# Antibody swaps at a tryptophan-bearing site of a NIPSNAP protein

A tryptophan on a helix is the most distinctive residue of this site on a NIPSNAP protein from Rhodanobacteraceae. The binder is an antibody Fv, with residues numbered sequentially along each chain. Its residues carry the prefix VH or VL, and all others belong to the target. Every structure here, and every gain, loss or neutral effect, is a computational estimate rather than a measurement.

Target sequence: MHRRIVGQYSVEVRTLRTSMGAWKAAYIVEPALHAGPHDFVMITLLEDFDAERKAVDAAMEKGSRHAEWLADARSAYSG

Starting design: VH: QVQLVESGGGVAQPGRSLRLSCAASGFTFSNYDMHWVRQAPGKGLEWVAGIRYDGSNKYYTDSVKGRFTISRDNSRSTLYLDINSLRAEDTAVYYCARNVIRGVTSYFDLWGLGTLVTVSS VL: DIQVTQSPSSLSAFVGDRVTITCRASQGVFYYLNWYQQKPGRAPKLLISSRSNRQRGVPSRFTASGSGTHFTLTISSLQPEDFATYYCQQLIEPIPYAFGGGTKVDIK

Folding the sequences together gives this model.
């Protein structure tokens, strides 16, 4: 399980090896601290990878960029 | 009272340039990311460009990269789109939109009425 | 490349009908979508944000649901003022936004 905290967000990466031997990856962004059900986004990368480490690194980079973008936004404080 | 008003549209020849403006009022402009969305006659909505609340990051759809420049002047509560090397396919109504981000969600809650750009020879 | 496919492209319905509009990502999984309404000659208006919340002034007959890559907007009892074009919108990592192609709802 590959997970990183970015501001108030958690980024998790999941990978899957296909029957053809390629690696697929997705990232999940959600609030880092929460109780009970909560919103999240999940994005599956379009690229296939020839190694799990490459899939993890790519998904973590993209997921971290997404979480940084959310965490930097100021409109989250508007009523 | 809370509104966005676009201006600067008009008729232009291919290869020319235009500047679109979007004047914001009734809210703290510098708290919001802003976007341009266009709609060709009889067609759907197409996201064009976006800019962070402080101007630090700018984003473009592929078809306009290198030709369009998004910018903002927070002291004047105004968003801009500089359109260079105009093409026929740039003919559209251009809307500005305010982006709200809450939690993990992102959406456009306020839109202007649009300004028409027509590119013809 | 990531595409957002909206169906149907148009429909005709009677006042009082239940109408369902579908939005799907062609690749990539987006859990929540936004829904917008646009009347002829007018700017788009946000109906429902991805947190499943109707915006102020949006009637309760508008509901949204879905998960994974399949999302729906339902109008439980179509009213005369609901005849418009509806667009879904999703974020494509992280900023380039994608709108669906639109669904025009006409009076039958």

The tryptophan, W69, shares a helical face with K62, H66 and D72, next to a loop containing A73, R74 and S75. The site also spans D39 through L46, which includes a strand. Each mutant is compared with the template, the best design up to that point.

## 1. VL P94D

VL P94, in CDR-L3, packs against target H66. Swapping it for aspartate is predicted to leave binding essentially unchanged, and the starting design remains the template. The aspartate forms salt bridges with K62 and R65, but their benefit may be offset by the lost packing and the cost of desolvating charges.

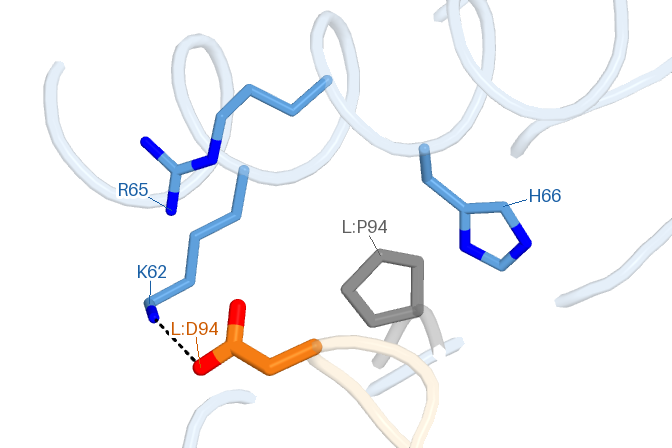
VL P94D beside target K62, R65 and H66, with the old side chain gray, the new one orange and target residues blue. In every panel, a dashed line is a polar contact in that particular model; only those that persist from model to model count as bonds in the text.

## 2. VL P96R

VL P96, also in CDR-L3, makes no steady contact with the target. Arginine here is predicted to stabilize the complex, and this mutant becomes the template. The arginine has no lasting target contact either, while VL E93 gains packing on I43 and VH I101 loses a backbone hydrogen bond to A76. Removing the proline may let the loop settle differently, but direct contacts do not explain the gain.

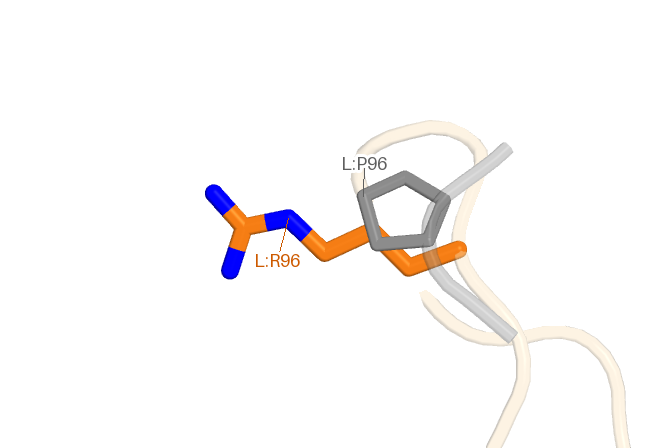
VL P96R, with no target residue close enough to be drawn.

## 3. VL Y31K and VL E93F

VL Y31, in CDR-L1, rests on target F40, while VL E93, in CDR-L3, packs on I43 and K62 and forms a salt bridge with the latter. The paired swap is expected to have little effect on affinity and is not kept. The lysine lies against D39 and F40. The phenylalanine packs on R65 and H66, with its backbone hydrogen-bonded to K62. New packing may compensate for the missing salt bridge, although the two effects cannot be separated.

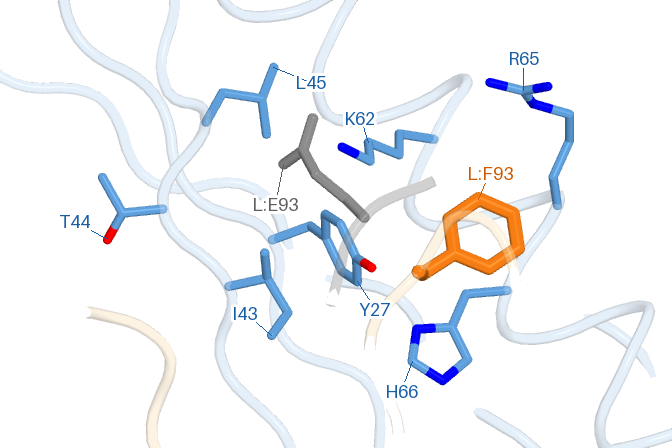
VL E93F with target Y27, I43, T44, L45, K62, R65 and H66.

## 4. VH F27L

VH F27, in CDR-H1, has no persistent target contact. With leucine in its place, predicted binding holds level and the template stands. The leucine also stays out of the interface, which probably explains why this exchange of hydrophobic residues matters so little.

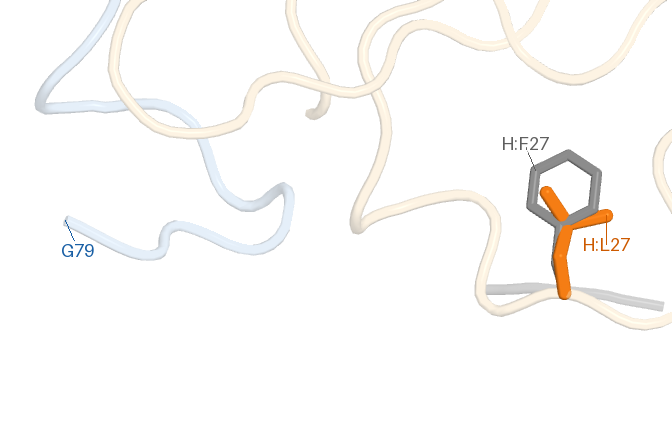
VH F27L near target G79.

## 5. VL G28L

VL G28, in CDR-L1, only grazes target M42, I43 and T44. The swap to leucine is predicted neither to stabilize nor to destabilize the complex, so it is dropped. Despite its size, leucine merely brushes the same residues, suggesting that it finds no pocket along this strand.

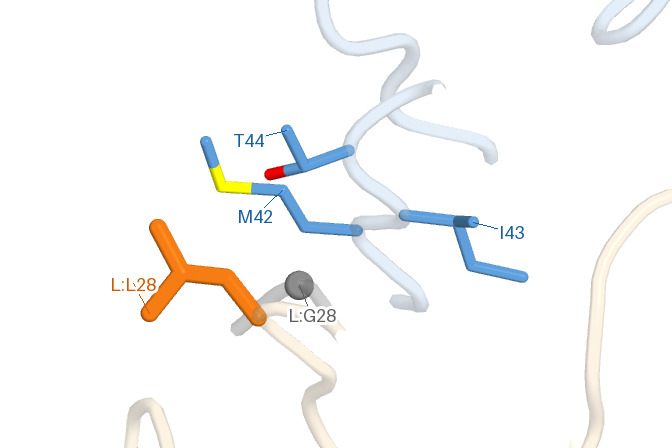
VL G28L alongside target M42, I43 and T44.

## 6. VH I101G

VH I101, in CDR-H3, packs on target W69 and A73, and its backbone hydrogen-bonds to S75. Glycine is predicted to weaken binding sharply, and the template is retained. The mutant has no reliably modelled pose, so its contacts cannot be described. Plausibly, the swap both removes a hydrophobic anchor against the tryptophan and loosens the loop.

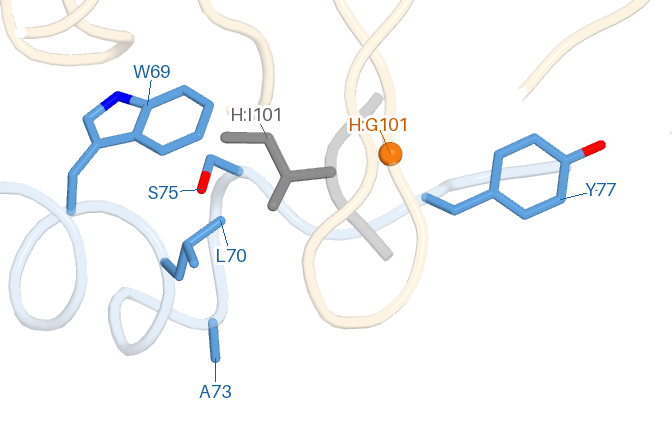
VH I101G with target W69, L70, A73, S75 and Y77.

## 7. VH N31D

VH N31, in CDR-H1, shares a backbone-to-backbone hydrogen bond with target S75. Expected affinity is about the same with aspartate, which is not carried forward. The hydrogen bond persists, as suits an interaction that needs no side chain, and the new charge forms no salt bridge with nearby R74.

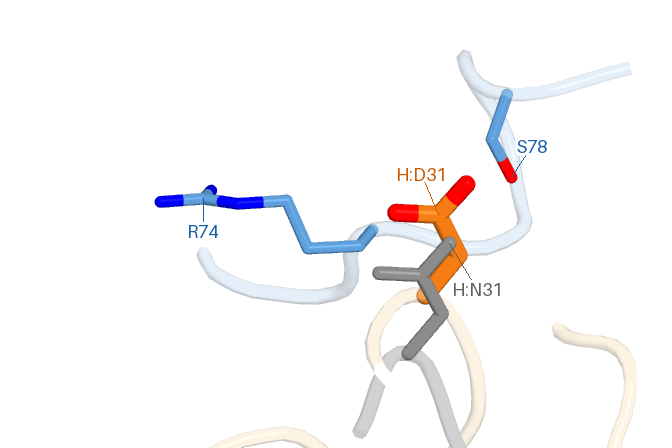
VH N31D near target R74 and S78.

## 8. VH Y53F

VH Y53, in CDR-H2, packs on target D72 and R74 and hydrogen-bonds to both the side chain and backbone of D72. Removing its hydroxyl is predicted to make little difference to binding, and the template keeps its tyrosine. Phenylalanine retains only the R74 packing, while VH N31 also comes to rest on R74 and VH R102 hydrogen-bonds to the S75 backbone. The bonds to D72 thus appear dispensable, or these new contacts make up for them.

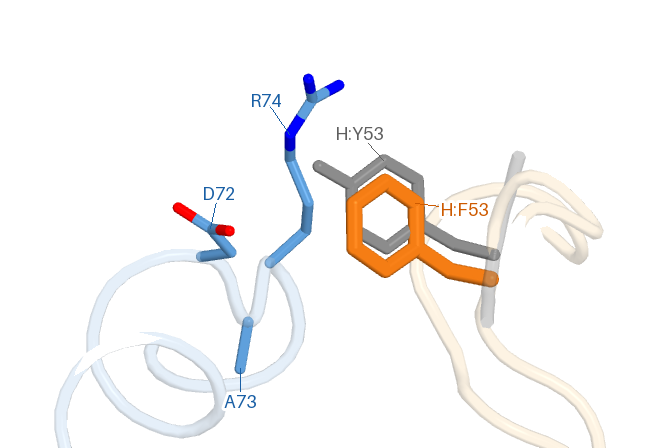
VH Y53F beside target D72, A73 and R74.

## 9. VL F30T and VL I95L

VL F30, in CDR-L1, packs on target I43, and VL I95, in CDR-L3, lies against H66 and W69. Together, the swaps are expected to enhance affinity, and both enter the template. The new residues make only light contact, threonine with M42 and I43 and leucine with W69. Elsewhere, VH N31 gains a hydrogen bond and packing with R74, VL P94 packs on H66, and VL Q27 loses its hold on T44. A small reseating of the Fv may underlie the gain, which cannot be assigned to either swap alone.

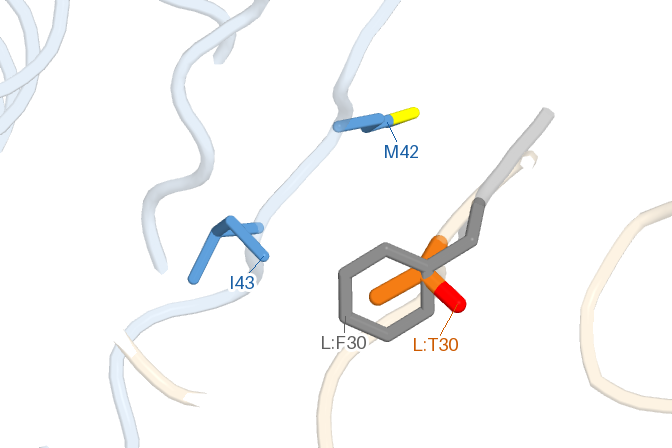
VL F30T next to target M42 and I43.

## 10. VH Y32K and VL L95R

VH Y32, in CDR-H1, packs on target S75 and S78 and hydrogen-bonds to S78, while VL L95 skims W69. This pair is predicted to destabilize the complex and is discarded. The arginine packs on W69 and forms a salt bridge with D72, but the lysine finds no steady partner, and VH N31 loses its hydrogen bonds to R74 and S75. The loosened grip of CDR-H1 may outweigh the new charge pairing, though either swap could be responsible.

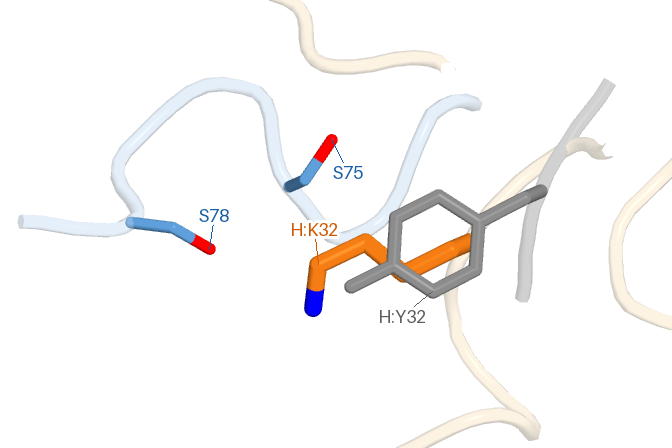
VH Y32K with target S75 and S78.

## 11. VL P94D

In the current template, VL P94 packs on target H66 and W69. The swap to aspartate is now predicted to strengthen binding, and it is carried forward. The aspartate forms a salt bridge with K62, while VL L91 gains packing on H66, VL E93 reaches L45, and the VH S30 backbone replaces VH N31 in hydrogen-bonding to R74.

The same swap is neutral in mutant 1, where it also pairs with K62, so the salt bridge alone does not explain the result. The intervening changes at VL positions 30, 95 and 96 may help the loop accommodate aspartate while a neighbor covers H66.

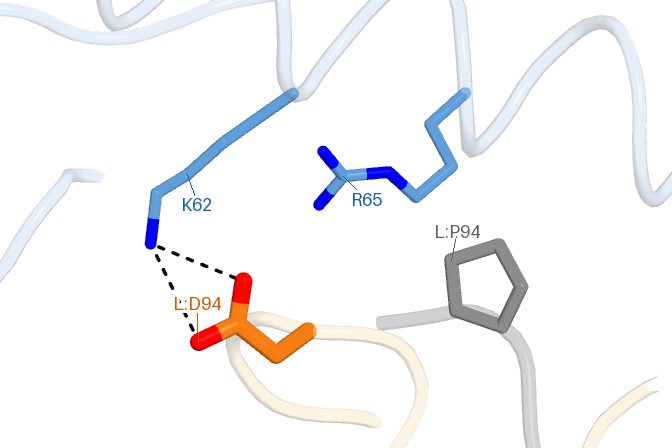
VL P94D with target K62 and R65, the old binder laid onto the new pose.

## 12. VH R52T

VH R52, in CDR-H2, packs on target W69 and hydrogen-bonds to its backbone. Threonine leaves the predicted stability of the complex much as it is, and the template is unchanged. The shorter side chain scarcely reaches W69, but VL L91 now packs there. Because several binder residues surround the tryptophan, one may be able to stand in for another.

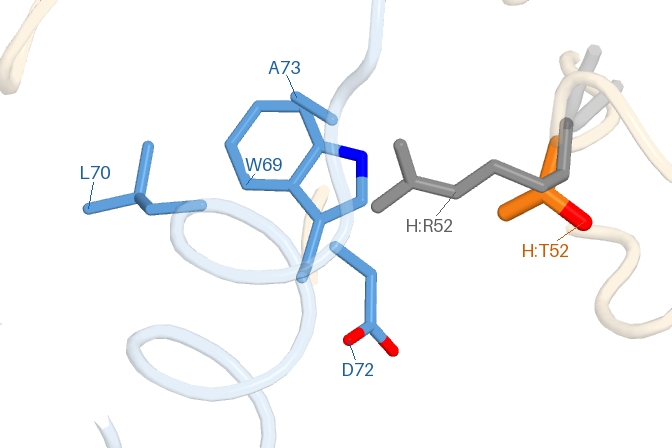
VH R52T with target W69, L70, D72 and A73.

## 13. VH I101V and VL D94Y

VH I101 packs on target W69 and A73, and VL D94 forms a salt bridge with K62. The combined swap is expected to reduce affinity greatly and is not adopted. Valine keeps both packing partners and adds a backbone hydrogen bond to S75. Tyrosine gives up the salt bridge and lies on W69, from which VH R52 detaches. Lost charge pairing, crowding around the tryptophan and a smaller anchor could all contribute, and neither swap is tested alone.

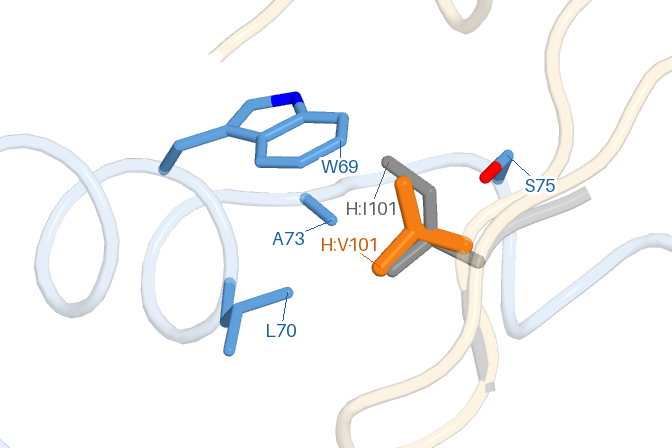
VH I101V with target W69, L70, A73 and S75.

## 14. VH V104F

VH V104, in CDR-H3, sits among target Y9, D39, F40 and L70. No appreciable change in binding is predicted for phenylalanine, so valine stays. The ring keeps those partners and extends to V29, E30, P31 and V41, but the VH G103 backbone loses its hydrogen bond to Y9. The pocket seems to admit a larger residue at a cost that cancels the extra packing.

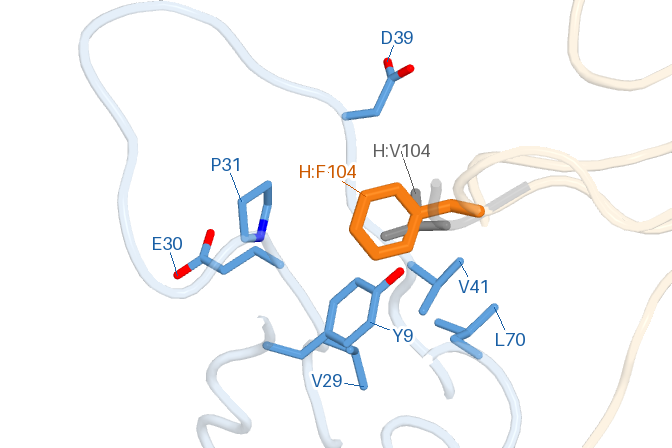
VH V104F among target Y9, V29, E30, P31, D39, V41 and L70.

## 15. VH D33L

VH D33, in CDR-H1, makes only glancing contact with target W69. Leucine is predicted to weaken binding, and the swap is set aside. It does pack on W69, as VH Y59 now does, but VH R52 loses its hydrogen bond to the W69 backbone and VL V29 leaves M42. Since that hydrogen bond is expendable in mutant 12, its loss is an incomplete explanation. The aspartate may support the surrounding loops through polar interactions that leucine cannot make.

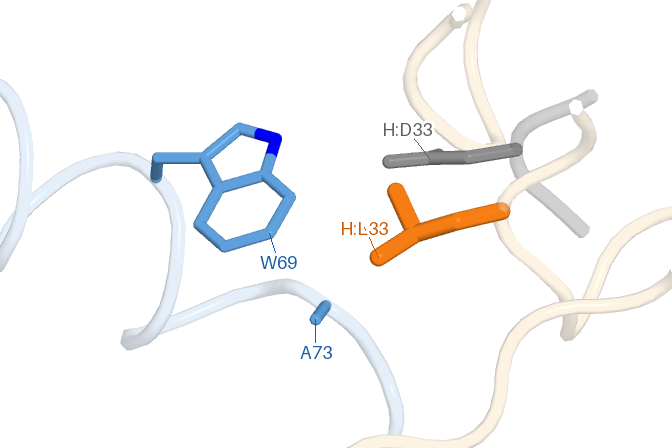
VH D33L beside target W69 and A73.

## The final design and what the site favors

The best design overall is mutant 11, which carries VL F30T, P94D, I95L and P96R. It is predicted to bind much more strongly than the starting design, and its interface is modelled with confidence.

Final design: VH: QVQLVESGGGVAQPGRSLRLSCAASGFTFSNYDMHWVRQAPGKGLEWVAGIRYDGSNKYYTDSVKGRFTISRDNSRSTLYLDINSLRAEDTAVYYCARNVIRGVTSYFDLWGLGTLVTVSS VL: DIQVTQSPSSLSAFVGDRVTITCRASQGVTYYLNWYQQKPGRAPKLLISSRSNRQRGVPSRFTASGSGTHFTLTISSLQPEDFATYYCQQLIEDLRYAFGGGTKVDIK

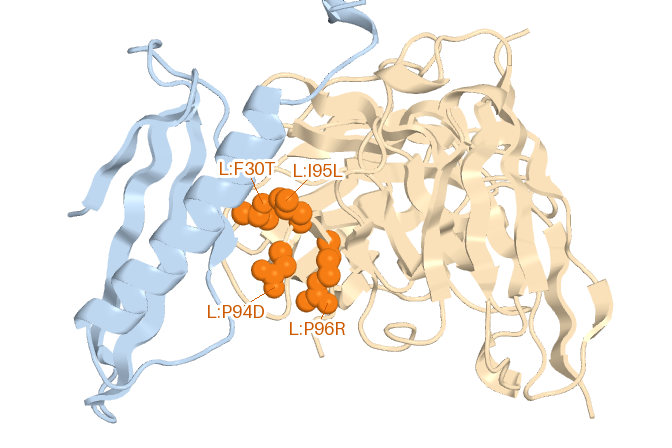
The whole final complex, with the target pale blue, the binder pale orange and side chains that differ from the start shown as orange spheres.

The predictions favor a hydrophobic side chain at VH 101, where isoleucine packs on target W69 and A73, and a hydrophobic residue at VH 104 against Y9, F40 and L70, where valine suffices. Around this core, they support keeping VH D33 and, less certainly, VH Y32 near the target's S75 loop. VH positions 52 and 53 tolerate the loss of their hydrogen bonds.

On the VL side, the predictions favor aspartate at 94 facing target K62, when accompanied by threonine at 30, leucine at 95 and arginine at 96. CDR-L1 lines the D39 to L46 stretch without benefiting from extra bulk at VL 28.

The predictions argue against glycine at VH 101, leucine at VH 33, and the pairs VH Y32K with VL L95R and VH I101V with VL D94Y. Every mutant that introduces a new side chain packed against W69 at VH 33, VL 94 or VL 95 by adding a bulky or hydrophobic group fares worse, so the models favor preserving the existing fit around the tryptophan over crowding it further.